Reading a minibinder's interface with a DUF1878 protein

The starting design is a 66-residue minibinder that lays its first and third helices against a DUF1878 domain-containing protein from an unclassified Exiguobacterium.

Target: MSDESLKLIEKIQKLEEIVEHLSFKQDLIFYDNNVNKFLYEYDINKNQFSQIMDVMDEFETKINNNEPVDHRAFEEIIYEVIPQQKGNYHFAEALARNFWEDRRWEEVFINLYGYMEKYKYYQRGL

Starting binder: PRSIATQVARAERRVFYSDDGELEPEESVRAIRALSPEVRAQFERVLRMRAARGHPRARLLLSLLQ

Backbone model:
């Protein structure tokens, strides 16, 4: 395969990645909820979102099995998925809160953050 | 029990956002048909909304679900 053909293939692959990401962002606009707004605002890509949902599901499963959960462990995993948000100390907490507001994986936010003083009024509506 | 919204999100994750790419159309239809009636109704509303906006995968799945 010629060098020119290899360069064209690489360029096509990069363009396909850009198109995929733009298509994902378009879907976030058209299916409007709190999580999708959050994903759009922070430029979270499709693969990162997929991994985030796996994390939410794993933590919900642990909670349902009465396994101990810790917000520090949750945050470490989230920042591994989205390293560009390291240093934004409230990012993972806000992510979990947005899922709770959309009524998705509600147990995760409640069990990781619901004990905190700033969220005691949220518990009254539970 | 998990909320309807969570179950819809899990179905969306499986159908559209799988690590191995999108499920094959036949596998997607099976997964959708396996949902409870309430969850399936909500998932199909999401499919109809996406299809109306030109999402080709959603249009295909709706045609297969009939």
């Amino acid at each position: 395969m010629s060098d020119e053909s290899l360069k064209l293939i690489e360029k096509i692959q990069k363009l396909e990645e850009i198109v995929e990401h733009l298509s994902f962002k378009q879907d976030l606009i058209f299916y409007d909820n709190n999580v999708n707004k959050f994903l759009y605002e922070y430029d979270i890509n499709k693969n990162q979102f997929s991994q985030i949902m796996d994390v939410m599901d794993e933590f919900e499963t642990k909670i349902n099995n009465n396994e101990p959960v810790d917000h520090r462990a949750f945050e470490e995993i989230i920042y591994e998925v989205i390293p560009q948000q390291k240093g934004n100390y409230h990012f993972a907490e806000a992510l979990a809160r947005n899922f709770w507001e959309d009524r998705r994986w509600e147990e995760v936010f409640i069990n990781l953050y619901g004990y905190m003083e700033k969220y005691k009024y949220y518990q009254r509506g539970l | 029990p998990r909320s309807i919204a969570t179950q819809v999100a899990r179905a969306e994750r499986r159908v559209f956002y799988s690590d191995d790419g999108e499920l094959e159309p036949e596998e997607s239809v099976r997964a959708i048909r396996a949902l409870s009636p309430e969850v399936r109704a909500q998932f199909e509303r999401v499919l109809r909304m996406r299809a109306a906006r030109g999402h080709p995968r959603a249009r295909l799945l709706l045609s297969l679900l009939q």

The binder's first helix runs from the target's Arg103–Trp105 loop, past acidic Asp57 and Asp54, to a patch around Phe24 and Phe49. Its third helix meets the target's Phe30 and Tyr31. Every structure here is predicted, and every verdict on binding is computed from those structures, not measured. Each variant carries one mutation of the parent, the best design so far.

1. Q: The binder's Ser3 hydrogen-bonds to the backbone of target Arg103. Is Ser3 to Pro an upgrade or a downgrade? A: A predicted downgrade, with no reliable placement on the target. Proline has neither a hydroxyl nor a backbone NH to donate, so the bond is probably lost.

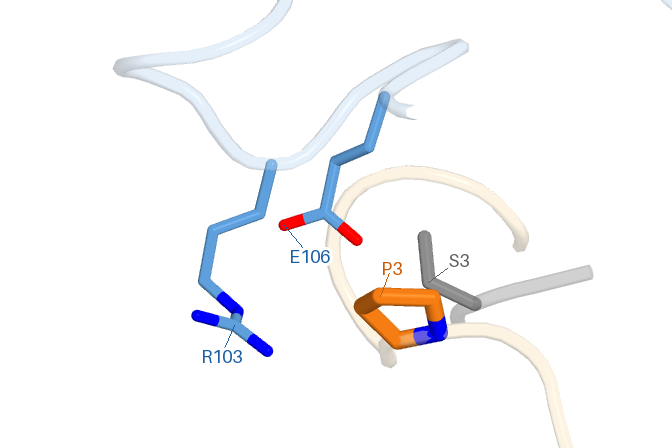
Ser3 to Pro, with the old side chain gray, the new one orange, and target residues Arg103 and Glu106 blue. Each close-up shows one of several predicted models, with close polar atoms joined by dashes; the text counts only contacts that most of the models share.

2. Q: Binder Ala9 rests against target Arg104 and Trp105. If we introduce Ala9 to Gly, should we expect improvement? A: No, expect a decline. The binding mode becomes uncertain. Glycine removes the contacting methyl group and tends to loosen helices, and either could matter.

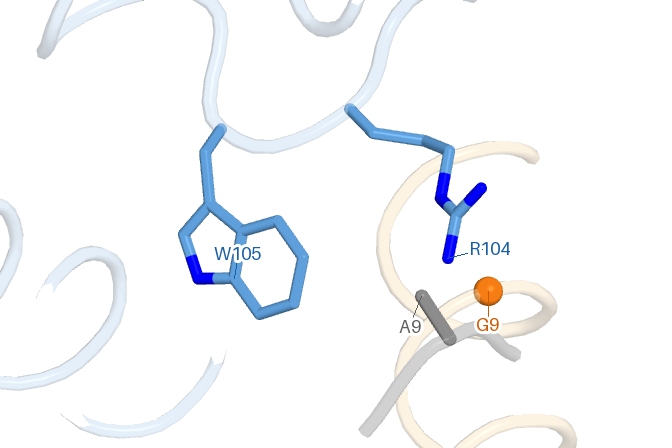
Ala9 to Gly, beside target Arg104 and Trp105.

3. Q: Binder Met49 only grazes target Tyr31. The claim is that Met49 to Gln makes a better binder. Agree or disagree? A: Disagree; it is predicted to be about equal, so the parent stays. Glutamine settles against Tyr31, while binder Arg2 stops leaning on target Glu60. This peripheral position seems to tolerate a neutral side chain of similar length.

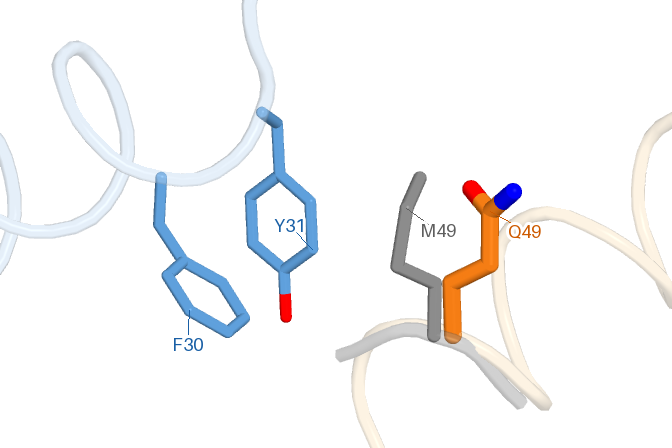
Met49 to Gln, near target Phe30 and Tyr31.

4. Q: Binder Arg10 forms a salt bridge with target Asp57. Does Arg10 to Ser strengthen, weaken or preserve binding? A: It weakens it, by this estimate, and no convincing complex emerges. Serine is probably too short to reach Asp57 or cover the neighboring surface.

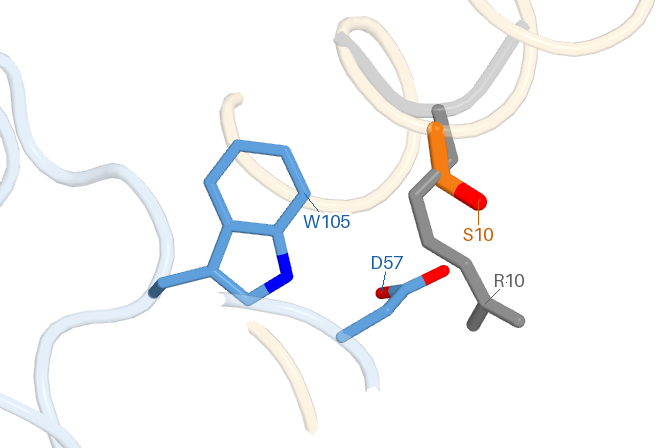
Arg10 to Ser, with target Asp57 and Trp105.

5. Q: Return to binder Ala9, against target Arg104 and Trp105. Is Ala9 to Tyr an upgrade or a downgrade? A: A downgrade in the prediction, leaving the docking in doubt. A ring probably cannot fit where a methyl already touches the loop. With the glycine result, this suggests a close size requirement.

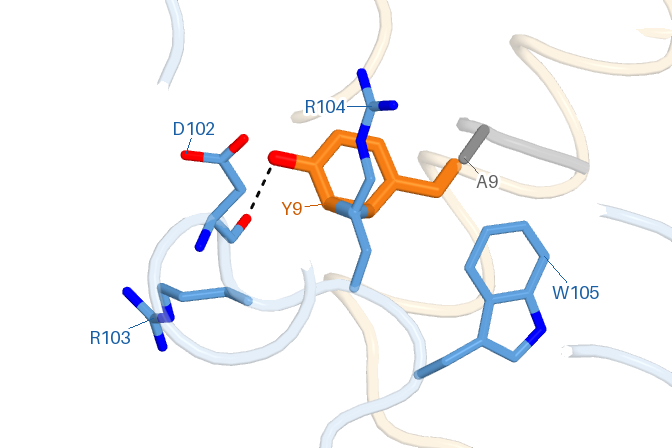
Ala9 to Tyr, beside target Asp102 through Trp105.

6. Q: Binder Glu12 lightly brushes target Tyr31. Should we expect Glu12 to Lys to help? A: No, expect weaker binding, without a dependable pose. So faint a contact does not explain the loss. Charge may, since lysine adds a positive group to an arginine-rich helix facing target Arg104.

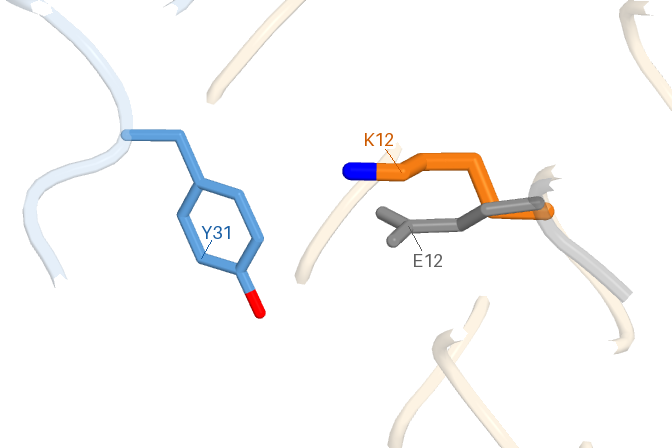
Glu12 to Lys, laid onto the parent's pose, near target Tyr31.

7. Q: Binder Tyr17 nestles among target Phe24, Lys46, Phe49 and Met53, and makes a backbone hydrogen bond with target Ser50. Suppose someone claims that Tyr17 to Gln binds better. Do you agree? A: Disagree; it is predicted to bind worse, with no settled position. Glutamine likely cannot replace a broad aromatic face in this largely hydrophobic patch.

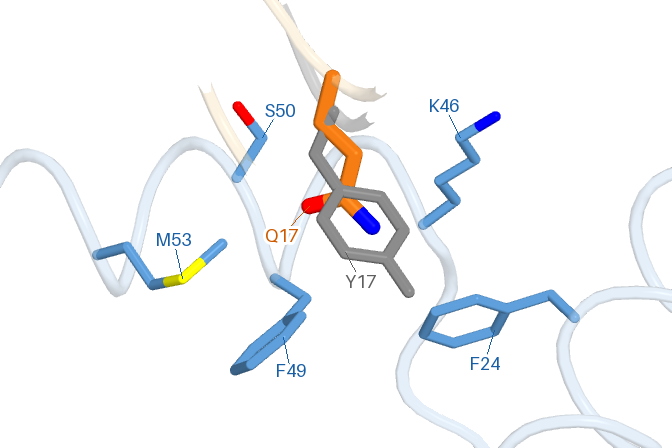
Tyr17 to Gln, among target Phe24, Lys46, Phe49, Ser50 and Met53.

8. Q: Consider again binder Arg10 and its salt bridge to target Asp57. What is your best estimate for Arg10 to Tyr: stronger, weaker or preserved binding? A: Preserved, by this estimate, and the parent is kept. Tyrosine hydrogen-bonds to Asp57 and lies against both it and target Trp105. Binder Arg50 gains contact with target Phe30, while binder Tyr17 shifts from target Ser50 and Met53 toward Asp27. A hydrogen bond plus ring contact can apparently stand in for the charge.

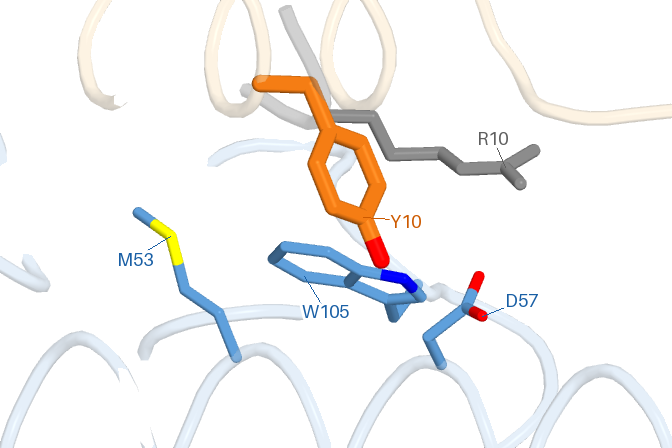
Arg10 to Tyr, with target Met53, Asp57 and Trp105.

9. Q: Binder Ala5 sits against target Arg103. Would you call Ala5 to Leu an upgrade or a downgrade? A: A computed downgrade, and the fit becomes unreliable. Leucine suits helices well, so the likelier trouble is bulk holding this one away from the target's loop.

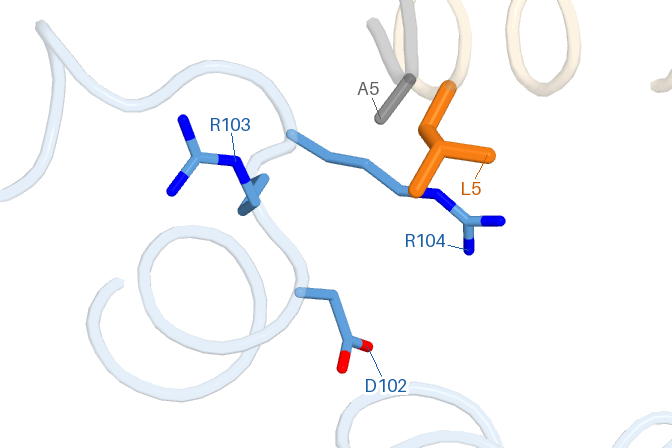
Ala5 to Leu, beside target Asp102, Arg103 and Arg104.

10. Q: Binder Ala9 touches target Arg104 as well as Trp105. With Ala9 to Glu, should we expect a better binder? A: No, a decline is expected, with no trustworthy arrangement. Pairing with Arg104 is conceivable, but glutamate probably pushes both bulk and charge into a tight, partly nonpolar space.

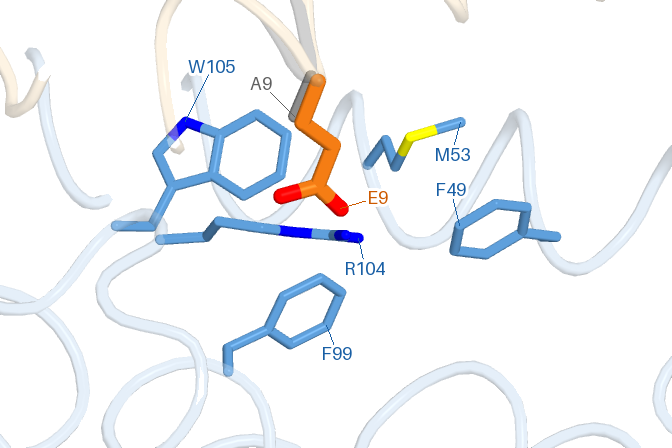
Ala9 to Glu, laid onto the parent's pose, with target Phe49, Met53, Phe99, Arg104 and Trp105.

11. Q: The parent still has Arg10 paired with target Asp57. The claim now is that Arg10 to His binds better. Agree or disagree? A: Agree, it is predicted to bind better, and it becomes the parent. Histidine hydrogen-bonds to Asp57 and leans on target Trp105. Elsewhere, binder Ser18, Arg50 and Arg53 gain contacts with target Lys46, Phe30 and Ile29, respectively, though binder Arg2 and Tyr17 give some up. Tyrosine reaches the same partners, so histidine's advantage may lie in its more compact ring.

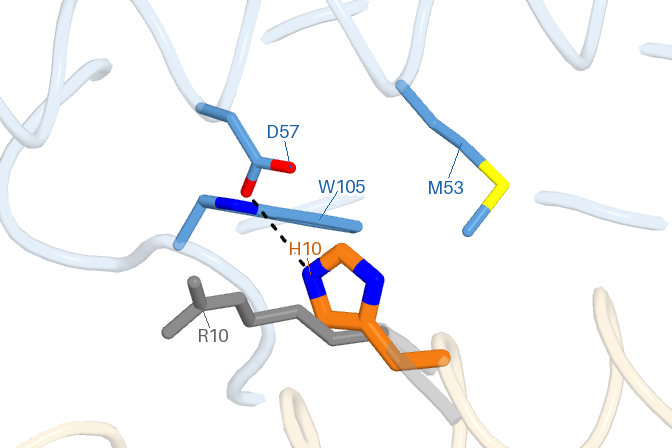
Arg10 to His, with target Met53, Asp57 and Trp105.

12. Q: In this parent, binder Asp19 just skims target Ser50. Will Asp19 to Glu strengthen, weaken or preserve binding? A: It preserves it, by this estimate, and is not carried forward. Glutamate only brushes target Asn47 and Ser50, while binder Arg13 loses its bond to that serine's backbone. Lengthening an acid at the rim seems to matter little.

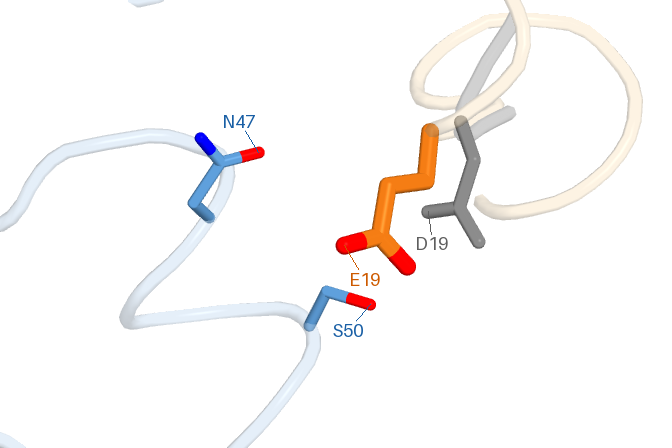
Asp19 to Glu, near target Asn47 and Ser50.

13. Q: Binder Met49 now lies against target Tyr31. Is Met49 to Arg an upgrade or a downgrade? A: A large predicted downgrade, with no credible docking. Glutamine was tolerated earlier, so one possibility is that another long, positive side chain beside binder Arg50 crowds or repels its neighbors.

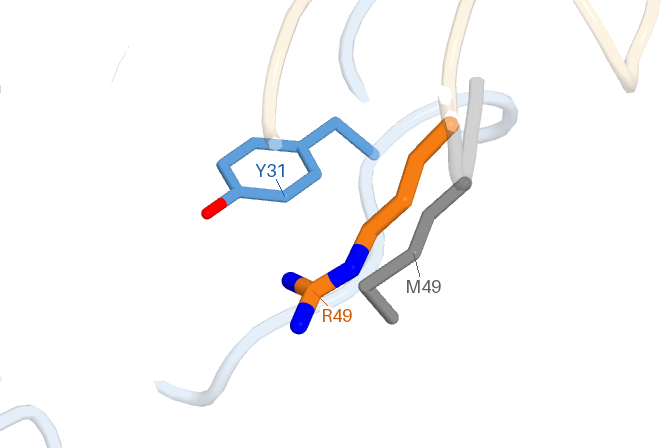
Met49 to Arg, beside target Tyr31.

14. Q: Binder Arg53 hydrogen-bonds to the backbone of target Ile29, covers Phe30 and forms a salt bridge with Asp32. Should we expect Arg53 to Asn to improve matters? A: No, expect a decline, with the pose left uncertain. Short, neutral asparagine probably cannot span these partners, and it cannot keep the salt bridge.

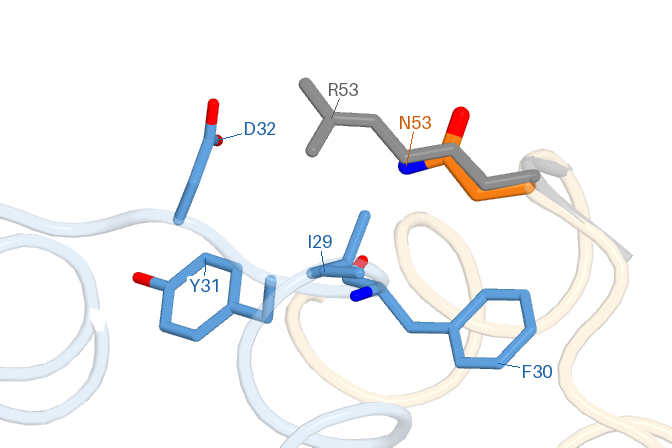
Arg53 to Asn, laid onto the parent's pose, with target Ile29 through Asp32.

15. Q: Binder Arg50 presses against target Phe30 and Tyr31. Someone claims that Arg50 to Ser makes a better binder. Do you agree? A: Agree, it is predicted to bind far better, and this is the new parent. Serine still touches both rings, and binder Phe16 takes up contact with Tyr31 as binder Met49 lets go. A small side chain plausibly lets the rings seat more snugly against the binder.

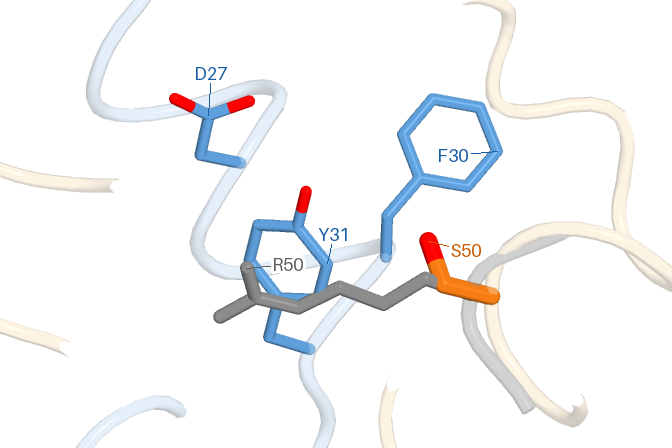
Arg50 to Ser, with target Asp27, Phe30 and Tyr31.

16. Q: The binder's new Ser50 touches target Phe30 and Tyr31. Does Ser50 to Phe strengthen, weaken or preserve binding? A: It weakens it, by this estimate. Phenylalanine meets target Asp27 and Tyr31 but leaves Phe30. Binder Glu12 picks up Tyr31 while binder Phe16 loses it, and binder Ser18 loses its bond to target Lys46. As with arginine, bulk here seems to disturb the fit.

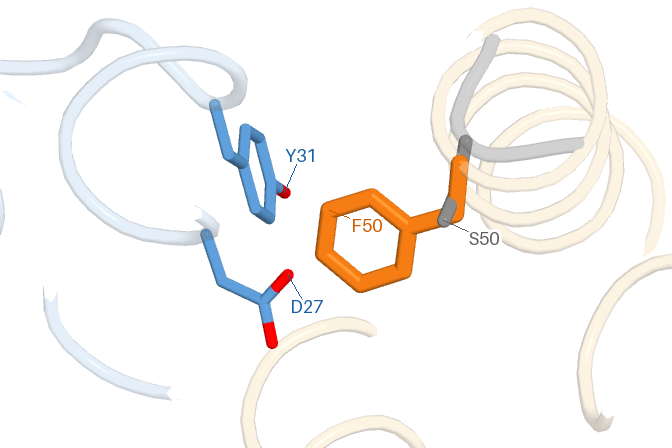
Ser50 to Phe, with the parent laid onto the new pose, near target Asp27 and Tyr31.

17. Q: With serine at binder position 50, Met49 has no steady target contact. In this setting, is Met49 to Arg an upgrade or a downgrade? A: A predicted upgrade, and it is carried forward. Arginine only grazes target Asp32, but binder Tyr17 gains a hydrogen bond to target Asn36, and binder Arg53 gains one to the backbone of target Phe30. The parent differs from that of variant 13 only at position 50, so removing the neighboring arginine probably makes room for this one or relieves repulsion.

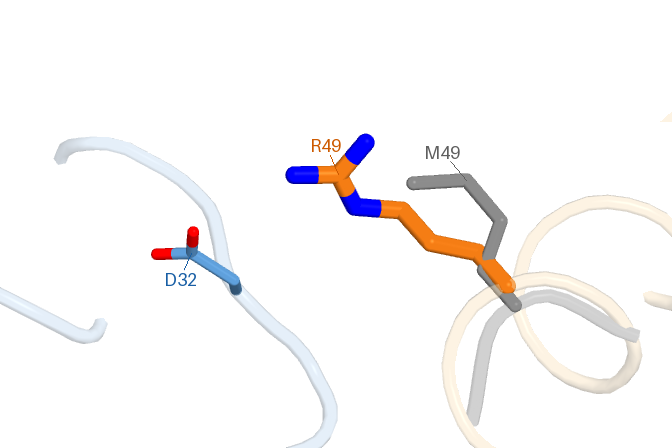
Met49 to Arg, near target Asp32.

18. Q: Binder Thr6 lies against target Trp105 and hydrogen-bonds to its backbone. If we introduce Thr6 to Glu, should we expect improvement? A: No, expect a steep decline, with no clear binding mode. Glutamate likely forfeits the close hydroxyl bond and brings negative charge near target Asp57 and Glu60.

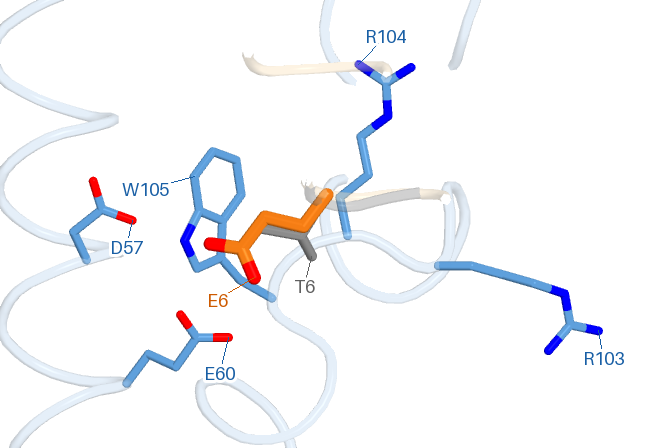
Thr6 to Glu, laid onto the parent's pose, with target Asp57, Glu60 and Arg103 through Trp105.

The best design overall is variant 17, combining Arg10 to His, Arg50 to Ser and Met49 to Arg. Its interface is confidently modelled, and it is predicted to bind far better than the start.

Final binder: PRSIATQVAHAERRVFYSDDGELEPEESVRAIRALSPEVRAQFERVLRRSAARGHPRARLLLSLLQ

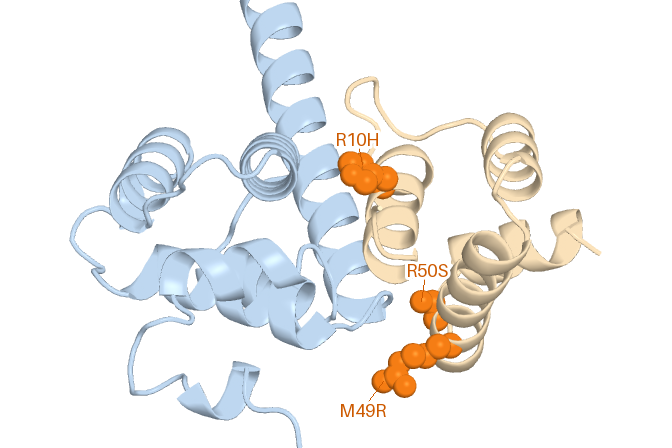
The final complex, with the target pale blue, the binder pale orange, and side chains that differ from the start as orange spheres.

So what does this target want? Against its Arg103–Trp105 loop, the predictions favor small binder residues: alanine at 5 and 9, and threonine at 6. At binder position 10 they favor histidine, which reaches both target Asp57 and Trp105. Binder Arg2 and Arg13, never mutated here, pair with the target's Asp57, Glu60 and Asp54, while binder Glu12 ends up paired with target Arg104. Binder position 17 appears to need a ring for the target's Phe24 and Phe49.

Around target Phe30 and Tyr31, the predictions favor a small serine at binder position 50 and a long arginine at 53, supported by binder Phe16, Val46 and His55. Arginine at 49 is favored only once Arg50 has been replaced.

On the binder, the predictions argue against proline at 3, bulk at 5, 9 or 50, glycine at 9, acids at 6 or 9, lysine at 12, and short side chains at 10 or 53.